The target is a CSD domain-containing protein.

Target sequence: MADREVGTVKWFNDAKGYGFIQRDSGPDVFVHYRAIRGEGHRSLVEGQKVEFSVIQGQKGLQAEDVAKV

Starting antibody Fv, with heavy (H:) and light (L:) chains each numbered sequentially: VH: EVQLQQSGAELVRPGASVKLSCKASGYTNLYFSMHWVKQTPVHGLEWIGAIYLYDGLIVYNQKFKGKATLTADISSTTAYMELRSLTSEDSAVYFCISEELPYHKVYWGQGTTLTVSS VL: DIVMTQSPSSLAVSAGEKVTLSCKSSQSLKDRHGNDRYLAWYQQKPGLSPTLLIYWVSNRASGVPDRFTGSGSGTDFTLTITSVQAEDLAVYYCKQDLLVQTFGGGTKLEIK

Co-folded model of the target and the binder:
Amino acid sequence: MADREVGTVKWFNDAKGYGFIQRDSGPDVFVHYRAIRGEGHRSLVEGQKVEFSVIQGQKGLQAEDVAKV
Amino acid sequence: EVQLQQSGAELVRPGASVKLSCKASGYTNLYFSMHWVKQTPVHGLEWIGAIYLYDGLIVYNQKFKGKATLTADISSTTAYMELRSLTSEDSAVYFCISEELPYHKVYWGQGTTLTVSS
Amino acid sequence: DIVMTQSPSSLAVSAGEKVTLSCKSSQSLKDRHGNDRYLAWYQQKPGLSPTLLIYWVSNRASGVPDRFTGSGSGTDFTLTITSVQAEDLAVYYCKQDLLVQTFGGGTKLEIK
Repeated sequence: MADREVGTVKWFNDAKGYGFIQRDSGPDVFVHYRAIRGEGHRSLVEGQKVEFSVIQGQKGLQAEDVAKV
Repeated sequence: EVQLQQSGAELVRPGASVKLSCKASGYTNLYFSMHWVKQTPVHGLEWIGAIYLYDGLIVYNQKFKGKATLTADISSTTAYMELRSLTSEDSAVYFCISEELPYHKVYWGQGTTLTVSS
Repeated sequence: DIVMTQSPSSLAVSAGEKVTLSCKSSQSLKDRHGNDRYLAWYQQKPGLSPTLLIYWVSNRASGVPDRFTGSGSGTDFTLTITSVQAEDLAVYYCKQDLLVQTFGGGTKLEIK
């Protein structure tokens, strides 16, 4: 199983389809709309609590499988 | 510290093409975008387009489609803008801009003066 | 395209005066959650590159003095300078920051 974290959406840009999640510790993590779990309008709201996995890629840290909690 | 270094001034003839460059240094990830802006006394600042490094999206102002072609070299974090079929209307200062997405930091290059003279 | 209209086109004021600059967009600059996100202000001093002054309508960029205040919502936005100083001589531009971006025509501020 992949390790899961809970964090808070720092901001999300609906027009561009990306945002950042503030973690309890460590650097903010990038979230692309395609990584958001669900159907239809995949976006997040500032201040929303989310559960996610973190991957370290060549682009930097990014969240995957982001679920609203 | 992030810095943008633009290529030098260009003096070109009508009908030619020119390729301007903008090197971004100081970034440690690809969570930024590179934008180009034209400045003239008549029109002020005009946004030309952008490349988003994290997903490769390229967006153009419709006015500049067909005139400008934006590319980037990810490994050197260098953006390029090619302007084709130059006329005197293309004479301007061209700025590159980078936007660091997490913290809303915006960096401007020093500008490149393009003069199209017959 | 979203049209950004700035007014006045120029003005001259004495140091210490309060100034209010207007920027209007042809479409709402709220995100789909109703937040005011897509408006920024830039300052360009003579002979220099522009610099970011305000993002997301009202947030000062790093190092910007607190005499600069951004406000507004939807289509109507304002930049206020509460005590103009000589170094504030510049052209001020608003920009909508959706996917395809546009600048306003600018407001030239002079200090008499």

All structures and binding outcomes here are computed predictions, not measurements.

## Mutant 1

In CDR-H3, H:P102 lies against target F20 and hydrogen-bonds through its backbone to W11. L:W56 in CDR-L2 rests on target W11, and L:L98 in CDR-L3 grazes A15 and K16. Is H:P102->E + L:W56->R + L:L98->K a stronger binder?

Result: Yes, it is predicted to be stronger and becomes the parent sequence. H:E102 keeps the proline's contacts and adds a salt bridge to target K10, despite sitting near the like-charged D28. L:R56 loses W11, L:K98 stays marginal, and H:D55 gains a hydrogen bond to target H32. The new polar bonds may help, but no edit can be credited alone.

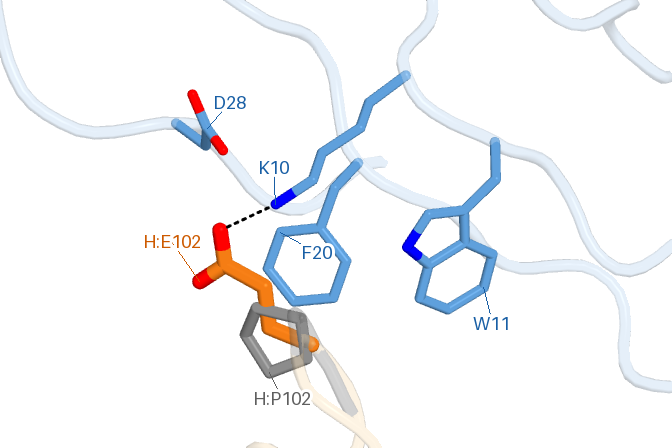
H:P102->E beside target K10, W11, F20 and D28, with the old side chain gray, the new one orange and target residues blue. Dashes in these pictures mark polar contacts in a single prediction; only those that persist from model to model count as bonds in the text.

## Mutant 2

H:L30 in CDR-H1 leans on target K59, and their backbones share a hydrogen bond. Is H:L30->N a gain-of-affinity substitution?

Result: No, it reduces predicted affinity. The same contacts persist, so they do not explain the drop. Leucine may simply suit lysine's hydrocarbon stem better than a polar amide does.

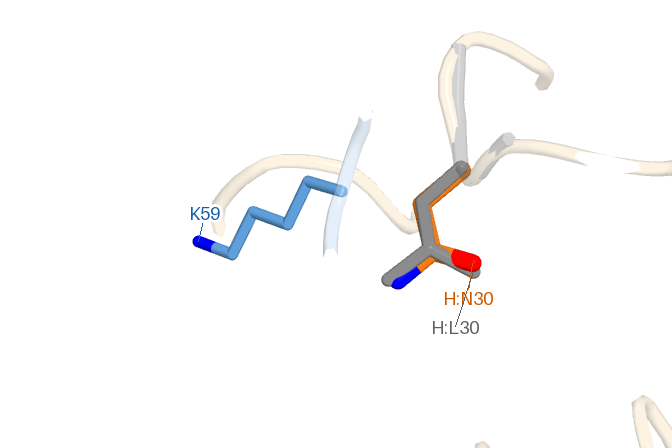
H:L30->N beside target K59.

## Mutant 3

H:Y31 in CDR-H1 covers target F30, K59, G60 and L61, hydrogen-bonding to the backbone of the last two. H:L101 in CDR-H3 meets target Y18, while H:E102 engages K10, W11 and F20. Would swapping the parent sequence for H:Y31->R + H:L101->I + H:E102->D improve our hit?

Result: No, it is a large predicted setback, and the model cannot place the antibody reliably. Arginine may be unwelcome on a hydrophobic patch beside target K59, and the shorter aspartate may not reach K10, but these effects cannot be separated.

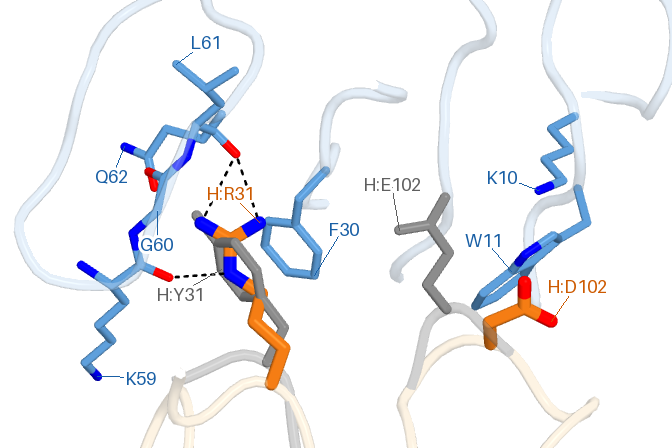
H:Y31->R and H:E102->D with target K10, W11, F30, K59, G60, L61 and Q62.

## Mutant 4

H:Y103 in CDR-H3 brushes target K10 and D28, L:Y38 in CDR-L1 brushes N13, and L:L99 in CDR-L3 brushes A15 and K16. Does H:Y103->H + L:Y38->P + L:L99->P bind more strongly?

Result: No, it is expected to bind about as well, and the parent sequence stays. H:H103 and L:P99 remain peripheral, and L:P38 has no lasting contact. H:Y52 gains a hydrogen bond to target K16, while L:R32 loses one to H41 and L:H33 leaves V45. These shifts may cancel out.

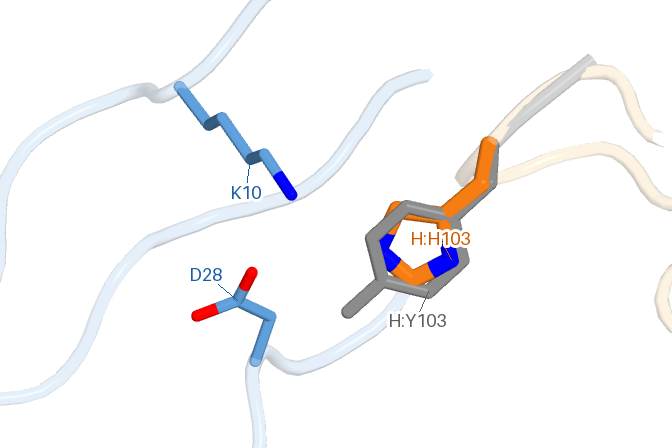
H:Y103->H near target K10 and D28.

## Mutant 5

H:Y31 sets its ring against target F30, K59, G60 and L61 and hydrogen-bonds to the G60 and L61 backbone. Is H:Y31->F a gain-of-affinity substitution?

Result: Yes, predicted affinity improves, and the edit is carried forward. Phenylalanine keeps the packing without the hydrogen bonds. Burying a hydroxyl means stripping away its water, and those bonds may not have repaid that cost.

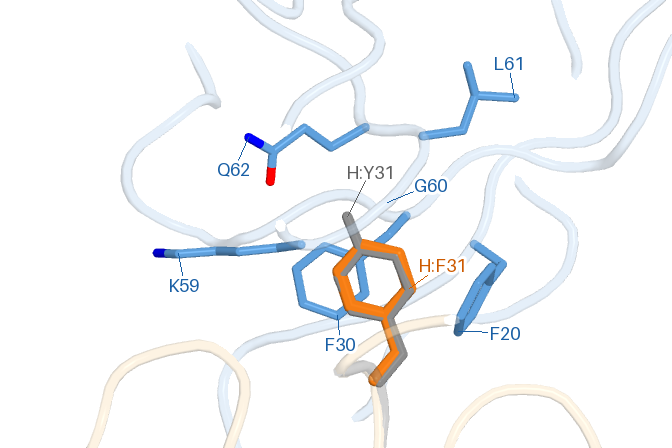
H:Y31->F among target F20, F30, K59, G60, L61 and Q62.

## Mutant 6

L:A61 in CDR-L2 has no persistent contact with the target. Would adopting L:A61->H improve our hit?

Result: No, it is a lateral change in the prediction and is not kept. Histidine also stays clear of the target, which probably explains the indifference.

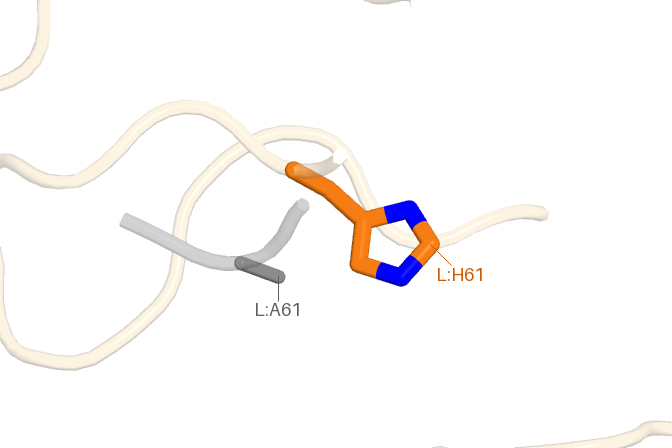
L:A61->H, with no target residue close enough to draw.

## Mutant 7

L:R56 in CDR-L2 makes no stable target contact. Is the L:R56->W variant, which restores the starting residue, a stronger binder?

Result: Yes, it is modelled as stronger and becomes the parent sequence. The tryptophan again rests on target W11, and L:R37 regains its salt bridge with E46. A broad aromatic face probably suits W11 better than arginine does, suggesting that mutant 1 succeeded despite its edit here.

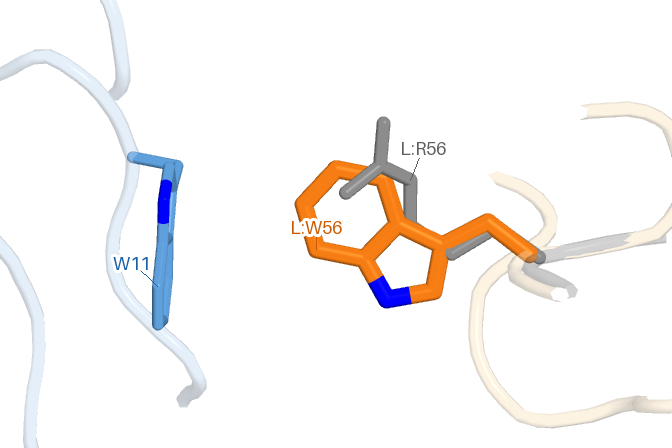
L:R56->W beside target W11.

## Mutant 8

H:F31 contacts target F30, K59, G60 and L61. L:A61 is away from the interface, and L:K98 only skims target A15 and K16. Does H:F31->I + L:A61->H + L:K98->L raise affinity?

Result: Yes, computed affinity improves, and all three edits are carried forward. H:I31 nestles against target F20 and F30, giving up K59 through L61. L:H61 remains out of contact, L:L98 stays marginal, and H:E102 loses its K10 salt bridge. A branched hydrophobe may fit the two rings well, though its contribution is not isolated.

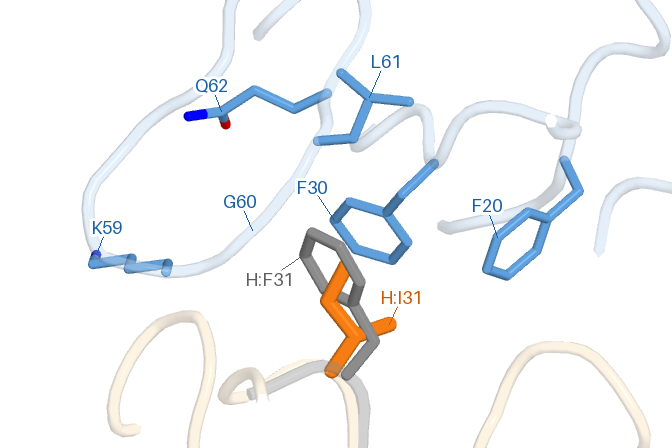
H:F31->I among target F20, F30, K59, G60, L61 and Q62.

## Mutant 9

H:L30 holds target K59, and H:E102 lies on F20 near the like-charged D28. L:Y38 now touches target A15 and hydrogen-bonds to its backbone. Would switching to H:L30->Q + H:E102->M + L:Y38->S improve our hit?

Result: No, the prediction is a setback. H:Q30 retains the K59 contacts, H:M102 meets target F20 and D28, and H:L101 also reaches F20, but L:S38 loses A15. That loss, or another amide at H:30, may outweigh any relief of charge repulsion.

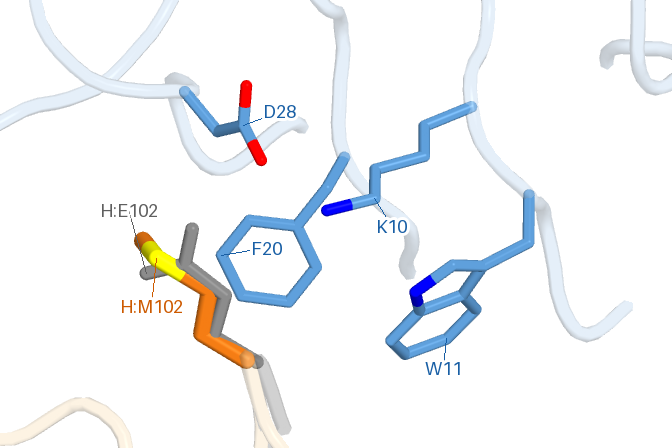
H:E102->M with target K10, W11, F20 and D28.

## Mutant 10

H:L101 in CDR-H3 sits against target Y18. Is the H:L101->I variant a stronger binder?

Result: No, it is predicted to bind about as well, so leucine stays. Isoleucine keeps target Y18 and adds W11, while L:D97 loses its backbone hydrogen bond to K16. Either isomer seems to serve here, which makes this edit an unlikely sole cause of mutant 3's decline.

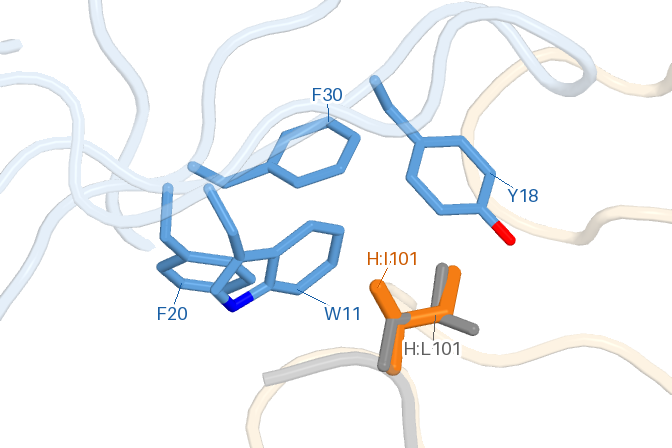
H:L101->I among target W11, Y18, F20 and F30.

## Mutant 11

H:Y54 in CDR-H2 spans target F30, H32, K59 and Q62, hydrogen-bonding to Q62 and, through its backbone, to K59. H:L101 meets target Y18, and L:D97 in CDR-L3 holds K16 by a salt bridge and a backbone hydrogen bond. Is H:Y54->G + H:L101->D + L:D97->F a gain-of-affinity combination?

Result: No, predicted affinity falls sharply, and no dependable binding geometry emerges. The edits remove a large ring, put a charge by target Y18 and take away K16's acidic partner. Any of these could contribute.

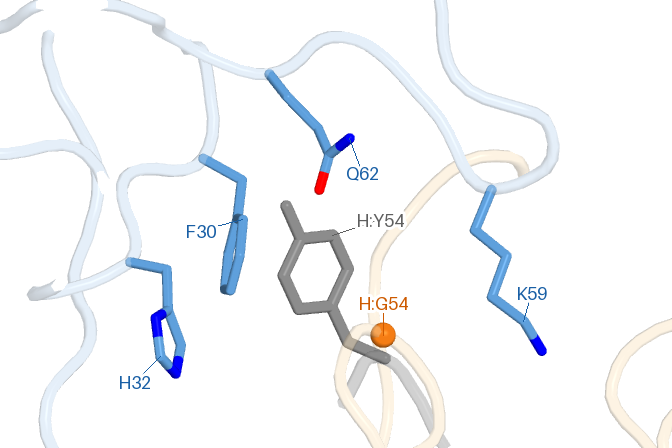
H:Y54->G with target F30, H32, K59 and Q62.

## Mutant 12

H:L30 touches target K59 with its side chain and hydrogen-bonds to it backbone to backbone. Would replacing the parent sequence with H:L30->Y improve our hit?

Result: No, it is a computed setback. Tyrosine preserves the K59 contacts and reaches target Q58 too, so the contacts do not account for the loss. Together with the asparagine result, this hints at a preference for a medium-sized aliphatic side chain.

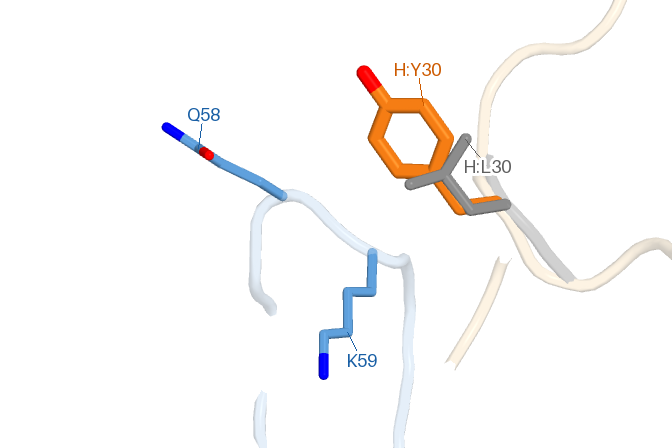
H:L30->Y beside target Q58 and K59.

## Mutant 13

H:Y54 lies across target F30, H32, K59 and Q62, with hydrogen bonds to K59 and Q62. Is H:Y54->G on its own a stronger binder?

Result: No, it is predicted to be far weaker. Glycine retains only the backbone bond to target K59, and L:D97 loses its backbone bond to K16. Removing the ring probably leaves a gap and loosens the loop, which could by itself explain much of mutant 11's decline.

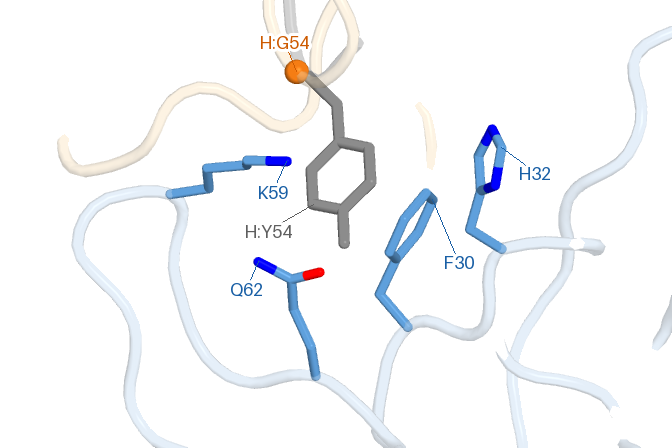
H:Y54->G beside target F30, H32, K59 and Q62.

## Mutant 14

L:L99 in CDR-L3 makes only glancing contact with target A15 and K16. Is L:L99->F a gain-of-affinity substitution?

Result: No, modelled affinity drops. Phenylalanine settles against target A15, but L:Y38 loses its packing there and L:D97 loses its backbone bond to K16. The larger ring appears to crowd out useful neighbors.

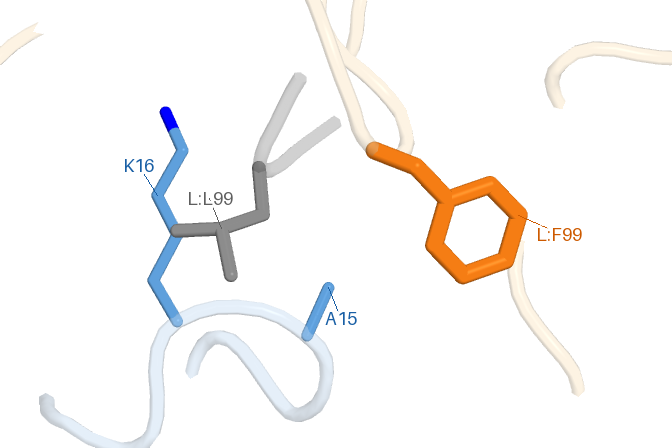
L:L99->F beside target A15 and K16.

## Mutant 15

H:N29 in CDR-H1 skirts target K59 and G60, H:Y52 in CDR-H2 rests against Y18, and L:D31 in CDR-L1 has no consistent contact. Would moving to H:N29->F + H:Y52->R + L:D31->Y improve our hit?

Result: No, it is a large predicted setback, with no trustworthy model of the complex. Arginine replaces an aromatic partner of target Y18 and may be repelled by K16, but the two added rings could also disturb their loops.

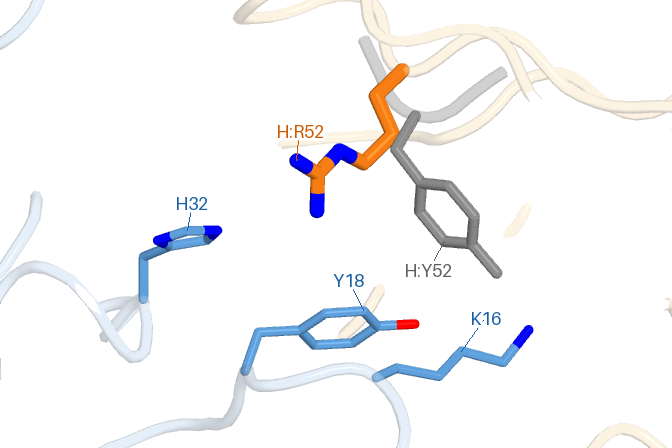
H:Y52->R with target K16, Y18 and H32.

## Mutant 16

H:Y54 covers target F30, H32, K59 and Q62 and hydrogen-bonds to K59 and Q62. Is the H:Y54->L variant a stronger binder?

Result: No, it is expected to be weaker, though less severely than with glycine. Leucine keeps most contacts but loses target H32 and the hydrogen bond to Q62. H:E102 regains its K10 salt bridge, while L:D97 loses its backbone bond to K16. Hydrophobic bulk seems to replace only part of what tyrosine supplies.

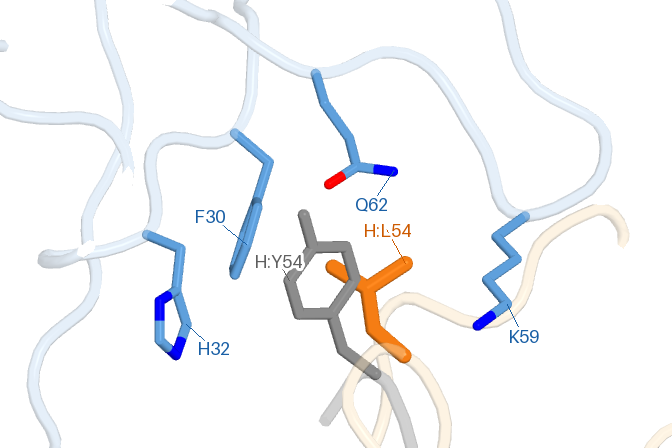
H:Y54->L beside target F30, H32, K59 and Q62.

## What the predictions favor

Mutant 8 is the best design overall and is predicted to bind far better than the start, with a confidently modelled interface. Its net edits are H:Y31->I + H:P102->E + L:A61->H.

Final sequence: VH: EVQLQQSGAELVRPGASVKLSCKASGYTNLIFSMHWVKQTPVHGLEWIGAIYLYDGLIVYNQKFKGKATLTADISSTTAYMELRSLTSEDSAVYFCISEELEYHKVYWGQGTTLTVSS VL: DIVMTQSPSSLAVSAGEKVTLSCKSSQSLKDRHGNDRYLAWYQQKPGLSPTLLIYWVSNRHSGVPDRFTGSGSGTDFTLTITSVQAEDLAVYYCKQDLLVQTFGGGTKLEIK

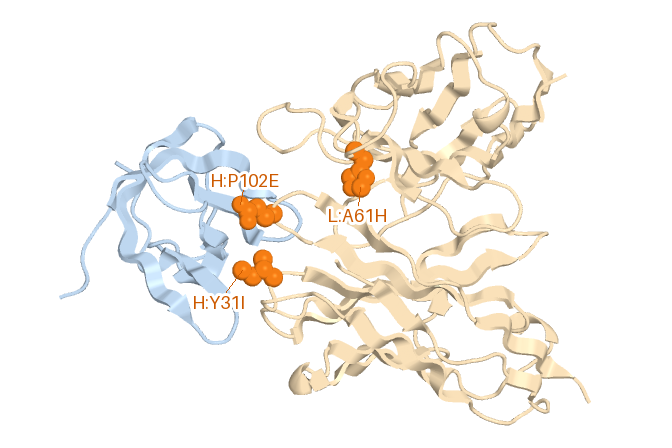
The whole final complex, with the target pale blue, the binder pale orange and side chains that differ from the start as orange spheres.

The predictions favor covering the target's aromatic residues with hydrophobic side chains. Single edits support tyrosine at H:54, across target F30, H32, K59 and Q62, and tryptophan at L:56, against W11. They also support leucine at H:30 beside K59, and either leucine or isoleucine at H:101 against Y18. At H:31, phenylalanine beats tyrosine, and the best design uses isoleucine against target F20 and F30.

Polar contacts surround this core: L:D97 with target K16, L:R37 with E46, L:R32 with D14 and S43, L:Y38 with A15, and H:D55 with H32. Their individual worth is untested, as is that of H:Y52 on Y18 and H:E102 on F20.

The predictions disfavor shrinking H:54, asparagine or tyrosine at H:30, arginine at L:56 and phenylalanine at L:99. New charges at H:31, H:52 or H:101 also look risky, although they appear only in combinations. Extra contacts alone are no guarantee of better predicted binding.